The target is a VOC domain-containing protein from the Terrabacteria group. Its site is a patch of strands and loops that mixes hydrophobic side chains, charged groups and glycines.

Target sequence: MSRATRITHVATVGIRVADQRKATEFYVGELGFEVRRDVPFGGGRWIEVAPPGATTTVALVPEGVPGGIRLATRDADADHADLRARGVDADAEVLRTGPGVPHMFAVRDPDGNDLIVVESS

The binder is a nanobody (VHH) that starts as: QWQLVESGGGLVQAGGSLRLSCTASGFTFSNLESGWYRQTAGNEREWVAFIYSGGSTNYADSVKGRFTISRDNAKNTVYLQMNSLKPEDTAVYYCATFMLKLQIFVSWGQGTPVTVSS

Predicted starting complex, target first:
């Protein structure tokens, strides 16, 4: 019996940082990463960095925001239904906030780590 | 669908006060994080104030002691009380809502302009 999902890749790995400016200077200046995203978020910024050409990004997560892993799927609603039917500990509902916002939900692994499943185009 | 509407902006003399409101529809603020941001022409949006789901708050240094963010869950509204306004506070003010546990930005409002004249 297949237990496949429509998850295609790890989209983002979030790591907690104390100082987003210093962290950005390290990843860009010492590791040669480029900034892929830098937008206001929460009481700070959402910053993603990655090596040139890489698909997966590292998010430099500000204080007050949990780190974690975002998994890209071709179909969040279908994955949610399948995982719930299998008894996986997934959020009761898929989050749907409006046009232009991807559908997403959290799932817990056996150790209780939150994984965010997000639909990508 | 989830929407936010800001109101309360306008023209005010330096030293004056305004209270901005942000009302949600399609969702409730009571378990979410919210903030106020501002933007001047040709610049990106700048964070101003933030209120966590548990009620604690934080402020940008430029507004500490002058601005207060609060939430009224019964009215599904977040406020920004702006006192001792300066010409440098002139901007379009936006509210935004987040679900930080899912690392998600939920919505911006349309913005409400504030002009502080000297």
């Amino acid at each position: 019996m297949s237990r496949a999902t429509r998850i295609t890749h790890v989209a983002t790995v979030g790591i907690r940082v104390a100082d987003q400016r210093k962290a950005t200077e390290f990843y860009v200046g010492e590791l040669g990463f480029e900034v892929r995203r830098d937008v206001p978020f929460g009481g700070g910024r959402w910053i993603e960095v990655a090596p040139p050409g890489a698909t997966t990004t590292v998010a430099l997560v500000p204080e007050g925001v949990p780190g974690g892993i975002r998994l890209a799927t071709r179909d969040a609603d279908a994955d949610h239904a399948d995982l719930r039917a299998r008894g996986v500990d997934a959020d009761a509902e898929v989050l749907r906030t409006g046009p232009g916002v991807p559908h997403m939900f959290a799932v817990r692994d056996p150790d209780g780590n939150d994984l965010i499943v997000v639909e990508s185009s | 669908q989830w929407q936010l509407v800001e109101s309360g902006g306008g023209l005010v003399q330096a030293g004056g006060s305004l209270r901005l409101s942000c009302t949600a529809s399609g969702f409730t603020f009571s378990n979410l994080e919210s903030g106020w941001y501002r933007q001047t022409a040709g610049n990106e949006r700048e964070w101003v104030a933030f209120i966590y789901s548990g009620g604690s708050t934080n402020y940008a240094d430029s507004v500490k002691g002058r601005f207060t963010i609060s939430r009224d869950n019964a009215k599904n509204t977040v406020y920004l009380q702006m006192n001792s306004l300066k010409p440098e506070d002139t901007a379009v003010y936006y509210c935004a809502t987040f679900m930080l546990k899912l690392q998600i930005f939920v919505s911006w409002g349309q913005g409400t302009p504030v002009t502080v004249s000297s």

All structures and shifts in binding described here are computed predictions, not experimental observations. Numbering runs sequentially along each chain, without an antibody scheme, and residues belong to the nanobody unless marked as the target's. At the start, the CDR3 loop supplies much of the interface, helped by CDR2 and the framework. Each variant is made from the current lead, initially the starting design, and compared with it.

What happens with Phe98→Tyr and Ile104→Glu? Both sit in CDR3, where Phe98 rests against target Phe41 and Gly42, and Ile104 against target Met104. Predicted affinity decreases. The variant cannot be placed reliably on the target, but both changes bring polar groups to largely nonpolar contacts, so either could be responsible.

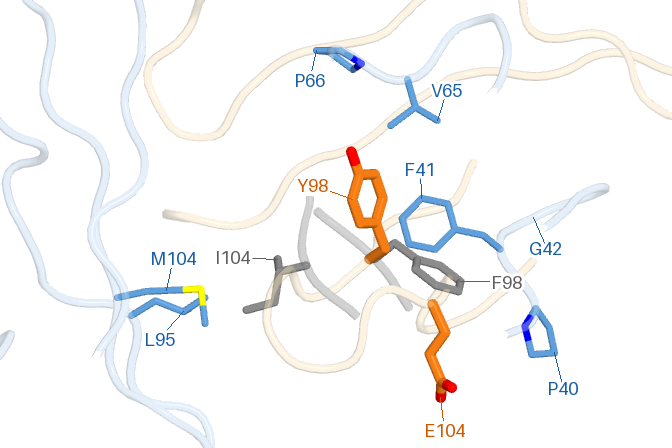
Phe98→Tyr and Ile104→Glu near target Phe41, Gly42 and Met104, with old side chains gray, new ones orange and target residues blue. Dashes in these pictures mark polar contacts in a single prediction; the text follows the consensus of the predictions, so the two can differ.

How does Gln103→Met fare? This CDR3 glutamine lies against target Trp46 and Ile116, hydrogen-bonds to the backbone of target Pro66, and bonds through its own backbone to target Arg70. The change is predicted to weaken binding. The new contacts are uncertain, though methionine lacks glutamine's amide and probably forfeits the bond to target Pro66.

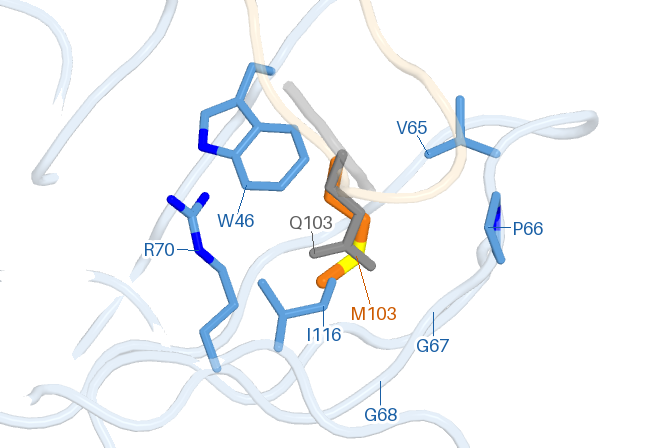
Gln103→Met beside target Trp46, Pro66, Arg70 and Ile116.

What about Glu33→Asp with Phe98→Tyr? Glu33, in CDR1, has no consistent target contact, while Phe98 meets target Phe41 and Gly42. Predicted affinity decreases sharply. Without a dependable structure, the effect of the added hydroxyl cannot be separated from any indirect effect of the shorter acid.

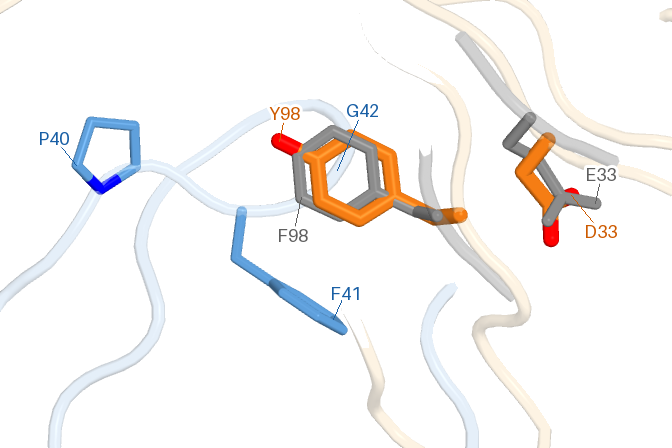
Glu33→Asp and Phe98→Tyr with target Pro40, Phe41 and Gly42.

What if Phe98→Tyr is paired with Ile104→Val? The original residues touch target Phe41 and Gly42, and target Met104, respectively. The pair is predicted to diminish binding greatly, and its bound arrangement is unclear. Tyr98 recurs in variants that fall behind, which makes it a suspect, although it is not tested alone.

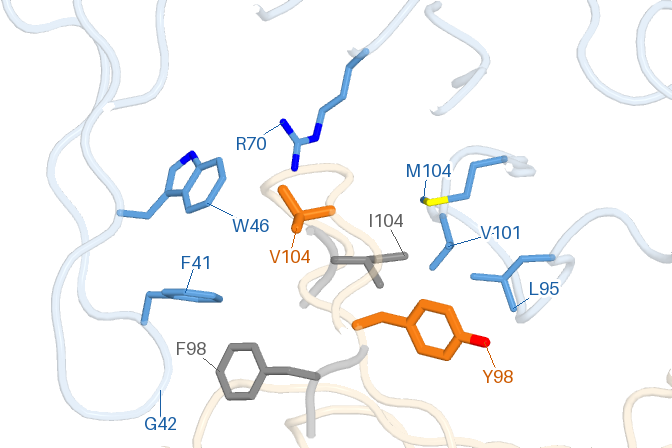
Phe98→Tyr and Ile104→Val near target Phe41, Gly42 and Met104.

What does Phe50→Trp do? This CDR2 ring lies against target Gly42. The change is predicted to weaken binding severely. No trustworthy placement emerges, but glycine lets a ring come very close to the backbone, and there may be too little room for the larger indole.

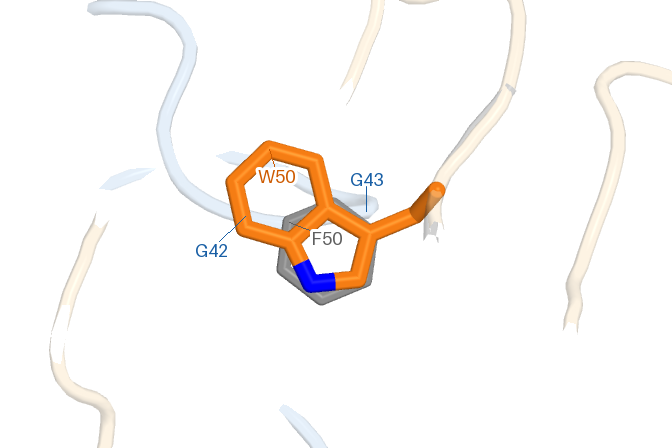
Phe50→Trp, laid onto the earlier design's pose, beside target Gly42 and Gly43.

How does the design respond to Lys101→Arg? The CDR3 lysine only grazes target Pro66 and Ile116. Predicted affinity increases greatly, and this variant becomes the current lead. Arg101 forms a salt bridge with target Asp91, though it also approaches the positive charge of target Arg108. Arginine's longer reach and broad guanidinium group probably allow a pairing that outweighs this repulsion.

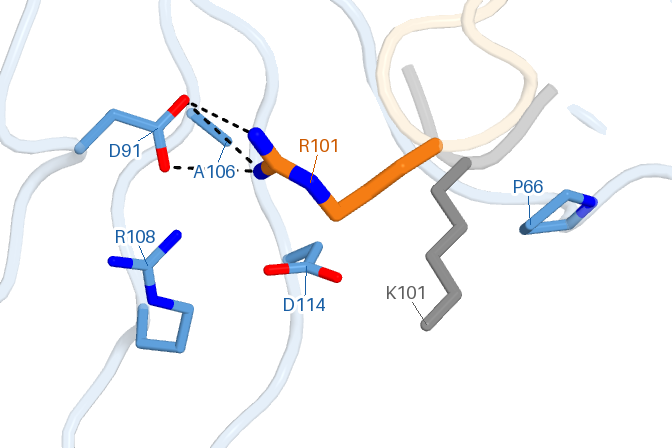
Lys101→Arg with target Pro66, Asp91 and Arg108.

What follows from Tyr52→Phe and Leu100→Ser? Tyr52, in CDR2, brushes target Gly64, while Leu100, in CDR3, nestles against target Phe41 and Val65. Together they are predicted to diminish binding substantially. The resulting interface is uncertain. Small, polar serine plausibly leaves a hydrophobic patch uncovered, but the lost tyrosine hydroxyl may also matter.

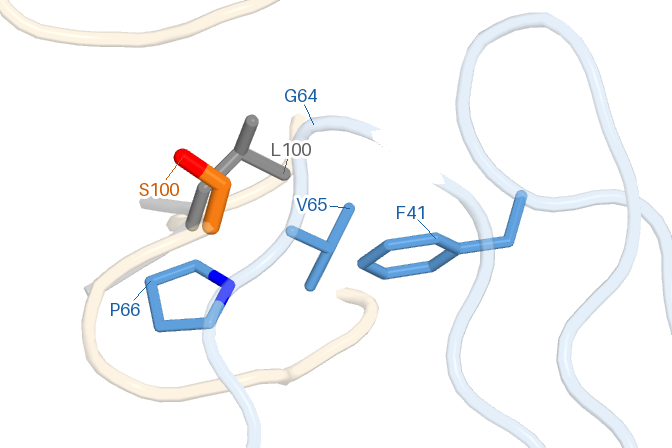
Leu100→Ser near target Phe41, Gly64 and Val65.

How do Leu102→Ile and Phe105→Pro affect binding? In CDR3, Leu102 makes a backbone hydrogen bond to target Arg70 and contacts the target's Leu95, Met104, Phe105, Ala106 and Ile116. The nanobody's own Phe105 leans on target Phe41. Predicted affinity decreases steeply, with no reliable structure to explain it. Isoleucine's branch near the backbone or proline's rigid ring could each distort the loop.

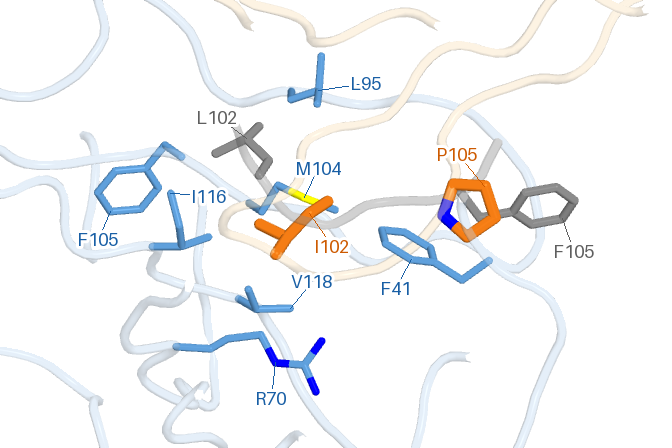
Leu102→Ile and Phe105→Pro among target Phe41, Arg70, Met104 and Ile116.

What comes of Phe50→Tyr with Phe105→Met? The old rings touch target Gly42 and Phe41, respectively. The pair is predicted to strengthen binding, and both changes join Arg101 in the current lead. Tyr50 stays against target Gly42, while Met105 only skims target Phe41 and Val101. These contacts do not explain the gain, and neither change can take sole credit.

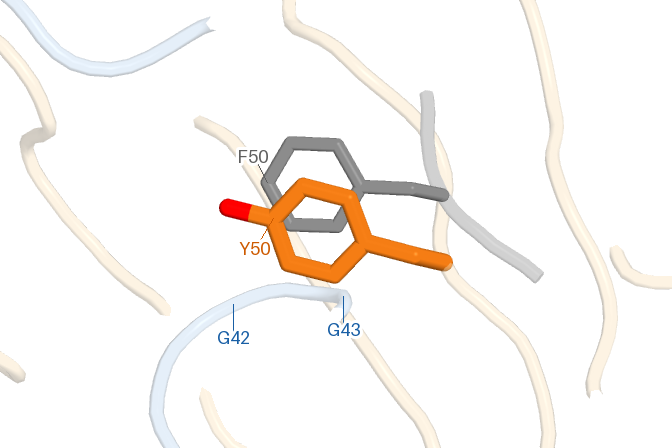
Phe50→Tyr beside target Gly42 and Gly43.

Where do Ile104→Lys and Met105→Tyr take the design? Ile104 sits against target Met104, and Met105 lightly contacts target Phe41 and Val101. There is a large decrease in predicted affinity. Lys104 still reaches target Met104, and Tyr105 just brushes target Phe41. A charge at a hydrophobic contact is a likely cost, though the bulkier tyrosine may contribute.

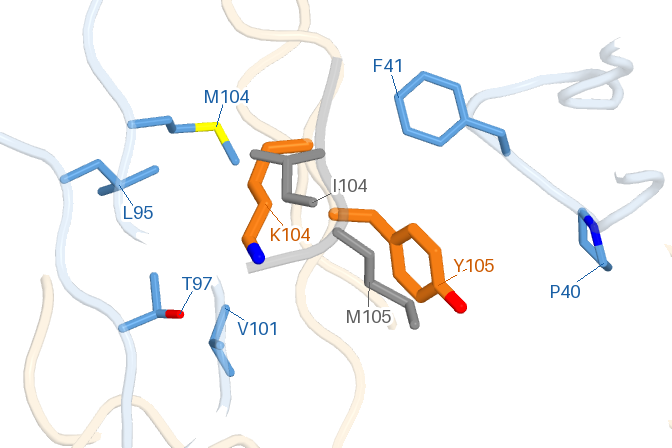
Ile104→Lys and Met105→Tyr near target Phe41, Val101 and Met104.

How does Phe98→Tyr with Ile104→Leu compare? Phe98 still covers target Phe41 and Gly42, and Ile104 meets target Met104. The variant is predicted to weaken binding. Yet those contacts persist, Tyr98 adds a hydrogen bond to the backbone of target Gly42, and Met99 and Met105 settle against target Leu95 and Phe41, respectively. The contacts leave the loss unexplained; perhaps the new bond fails to repay the cost of stripping water from the hydroxyl.

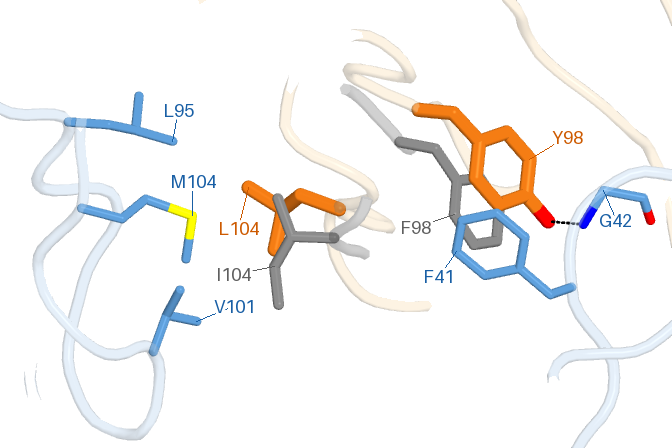
Phe98→Tyr and Ile104→Leu with target Phe41, Gly42, Leu95 and Met104.

What is the effect of Arg101→Phe and Leu102→Glu? Arg101 pairs with target Asp91, and Leu102 occupies the patch formed by target Leu95, Met104, Ala106 and Ile116. The changes are predicted to diminish binding drastically. The new geometry is unresolved, but phenylalanine cannot form the salt bridge, and glutamate probably suits the nonpolar patch poorly.

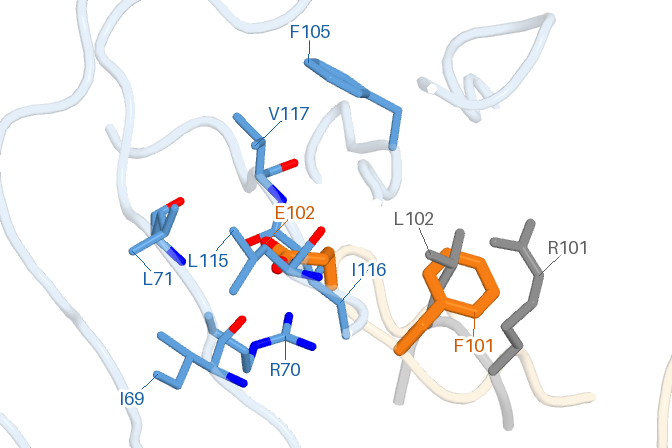
Arg101→Phe and Leu102→Glu, laid onto the earlier design's pose, near target Arg70, Phe105 and Ile116.

What about Phe98→Pro with Leu100→Val? Both old side chains touch target Phe41, with Phe98 also meeting target Gly42 and Leu100 target Val65. Predicted affinity decreases greatly. Val100 keeps its partners and adds target Pro66, and Met99 and Met105 gain contacts, but Pro98 hardly reaches the target. Framework Trp2 also loses its contact and backbone hydrogen bond with target Thr97, suggesting a disturbance that spreads beyond the changed positions.

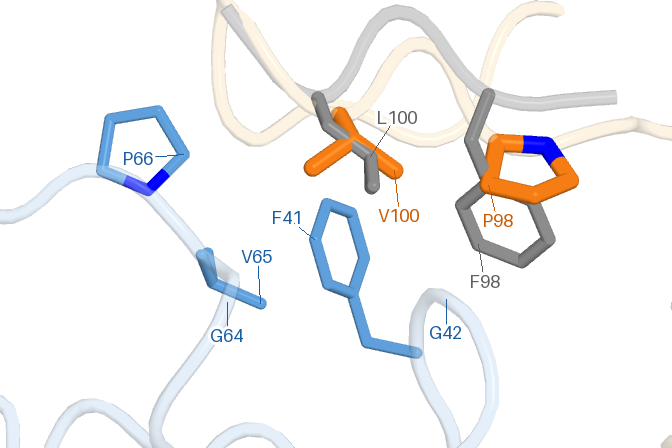
Phe98→Pro and Leu100→Val beside target Phe41, Gly42, Val65 and Pro66.

How do Ser34→Asn and Ile104→Val fare together? Ser34, in CDR1, makes no lasting target contact, and Ile104 touches target Met104. The pair is predicted to boost binding, so both enter the current lead. Val104 retains that contact and Asn34 gains no steady partner, leaving the reason unclear. Valine's earlier poor showing may therefore reflect the accompanying Tyr98 or other differences between the designs.

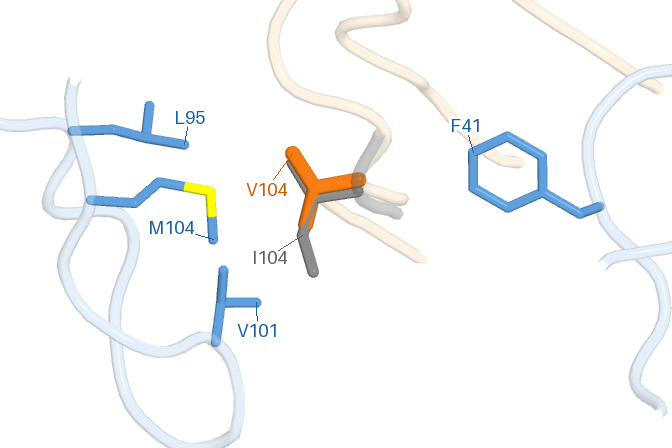
Ile104→Val near target Leu95, Val101 and Met104.

What do Arg101→Phe and Gln103→Arg produce? Arg101 bridges to target Asp91, while Gln103 fits against target Trp46, Arg70 and Ile116 and hydrogen-bonds to target Pro66 and Arg70. The variant is predicted to weaken binding greatly and has no well-defined placement. Losing the salt bridge and putting a positive charge beside target Arg70 are both plausible causes.

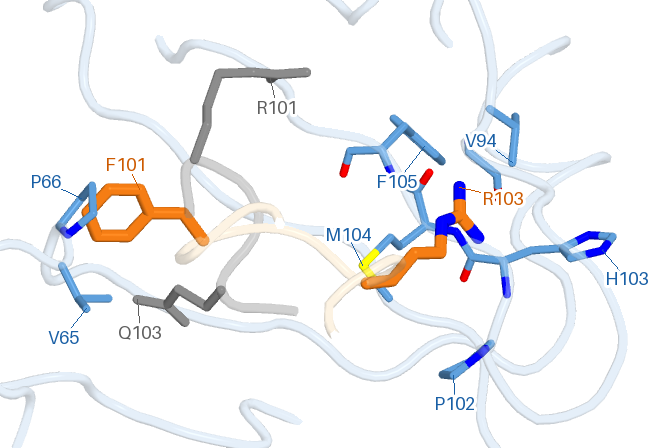
Arg101→Phe and Gln103→Arg, laid onto the earlier design's pose, with target Val65, Pro66, Leu95 and Met104.

What happens with Leu102→Arg and Val104→Tyr? Leu102 contacts target Leu95, Met104, Ala106 and Ile116, and Val104 shares target Met104. Predicted affinity decreases sharply. Arg102 keeps the backbone bond to target Arg70 and gains a salt bridge with target Asp91, but retains only target Met104 from the hydrophobic patch. Tyr104 spreads over target Val101, Pro102 and Met104, while Trp2 shifts and loses its bond to target Thr97. The new interactions apparently cannot replace the original fit.

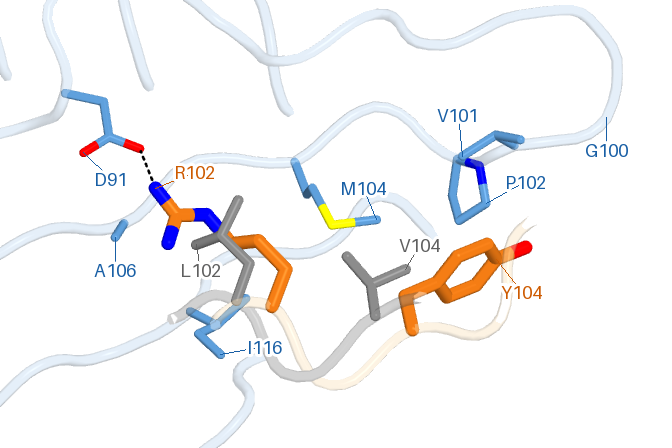
Leu102→Arg and Val104→Tyr among target Asp91, Val101, Pro102 and Met104.

How does Tyr50→Thr with Phe98→Ile perform? Tyr50 lies over target Gly42 and Gly43, and Phe98 over target Phe41 and Gly42. The combination is predicted to diminish binding. Thr50 scarcely reaches the glycines, Ile98 keeps only target Phe41, and Gln103 no longer rests against target Arg70. Although Trp47, Met99 and Met105 gain contacts, short branched side chains seem to cover this loop less well than flat rings.

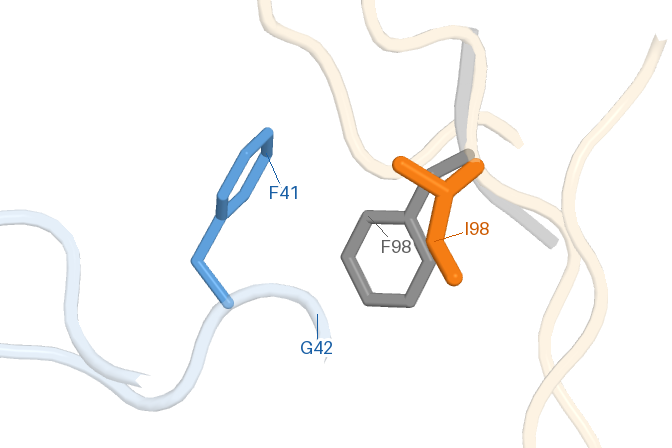
Phe98→Ile beside target Phe41 and Gly42.

What results from Phe98→Leu and Leu102→Val? Phe98 touches target Phe41 and Gly42, and Leu102 spans target Leu95, Met104, Ala106 and Ile116. The pair is predicted to weaken binding substantially. Leu98 loses target Gly42, and Val102 keeps its backbone bond but loses target Leu95 and Ala106. The smaller side chains probably leave gaps that added contacts from Met99 and Met105 cannot offset.

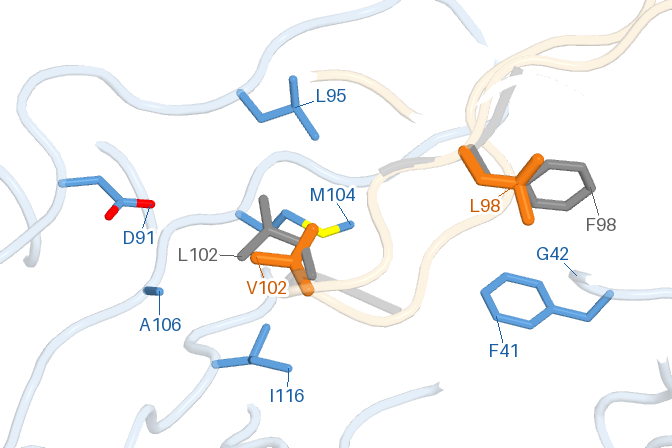
Phe98→Leu and Leu102→Val with target Phe41, Gly42, Leu95, Ala106 and Ile116.

The best design overall carries Ser34→Asn, Phe50→Tyr, Lys101→Arg, Ile104→Val and Phe105→Met. Its predicted affinity is far above that of the start, and its interface is modelled with confidence.

Final sequence: QWQLVESGGGLVQAGGSLRLSCTASGFTFSNLENGWYRQTAGNEREWVAYIYSGGSTNYADSVKGRFTISRDNAKNTVYLQMNSLKPEDTAVYYCATFMLRLQVMVSWGQGTPVTVSS

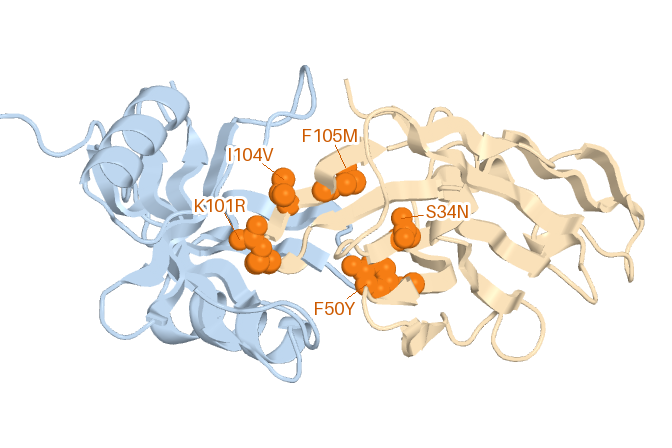
The whole final complex, with the target pale blue, the nanobody pale orange and side chains that differ from the start as orange spheres.

For this target, the predictions favor aromatic rings over the target's Phe41–Gly43 loop, with phenylalanine at nanobody position 98 and tyrosine at 50. They favor Leu100 against target Phe41 and Val65, Leu102 across the patch around target Met104 and Ile116, and a compact hydrophobic residue such as valine at 104. Among polar contacts, Arg101 pairing with target Asp91 is the only gain traced to a single change, while Gln103 supplies hydrogen bonds to target Pro66 and Arg70. Framework Trp2, Tyr37, Glu44 and Trp47, along with Tyr52 and Val106, complete the modelled interface, though their individual contributions are untested.

The predictions disfavor tryptophan at 50 and methionine at 103. With less certainty, because the changes come in pairs, they also argue against replacing Phe98, shortening Leu100 or Leu102, putting proline at 98 or 105, and placing charges at 102, 103 or 104. An extra hydrogen bond or salt bridge does not by itself ensure higher predicted affinity, and the favored designs keep their hydrophobic core of contacts intact.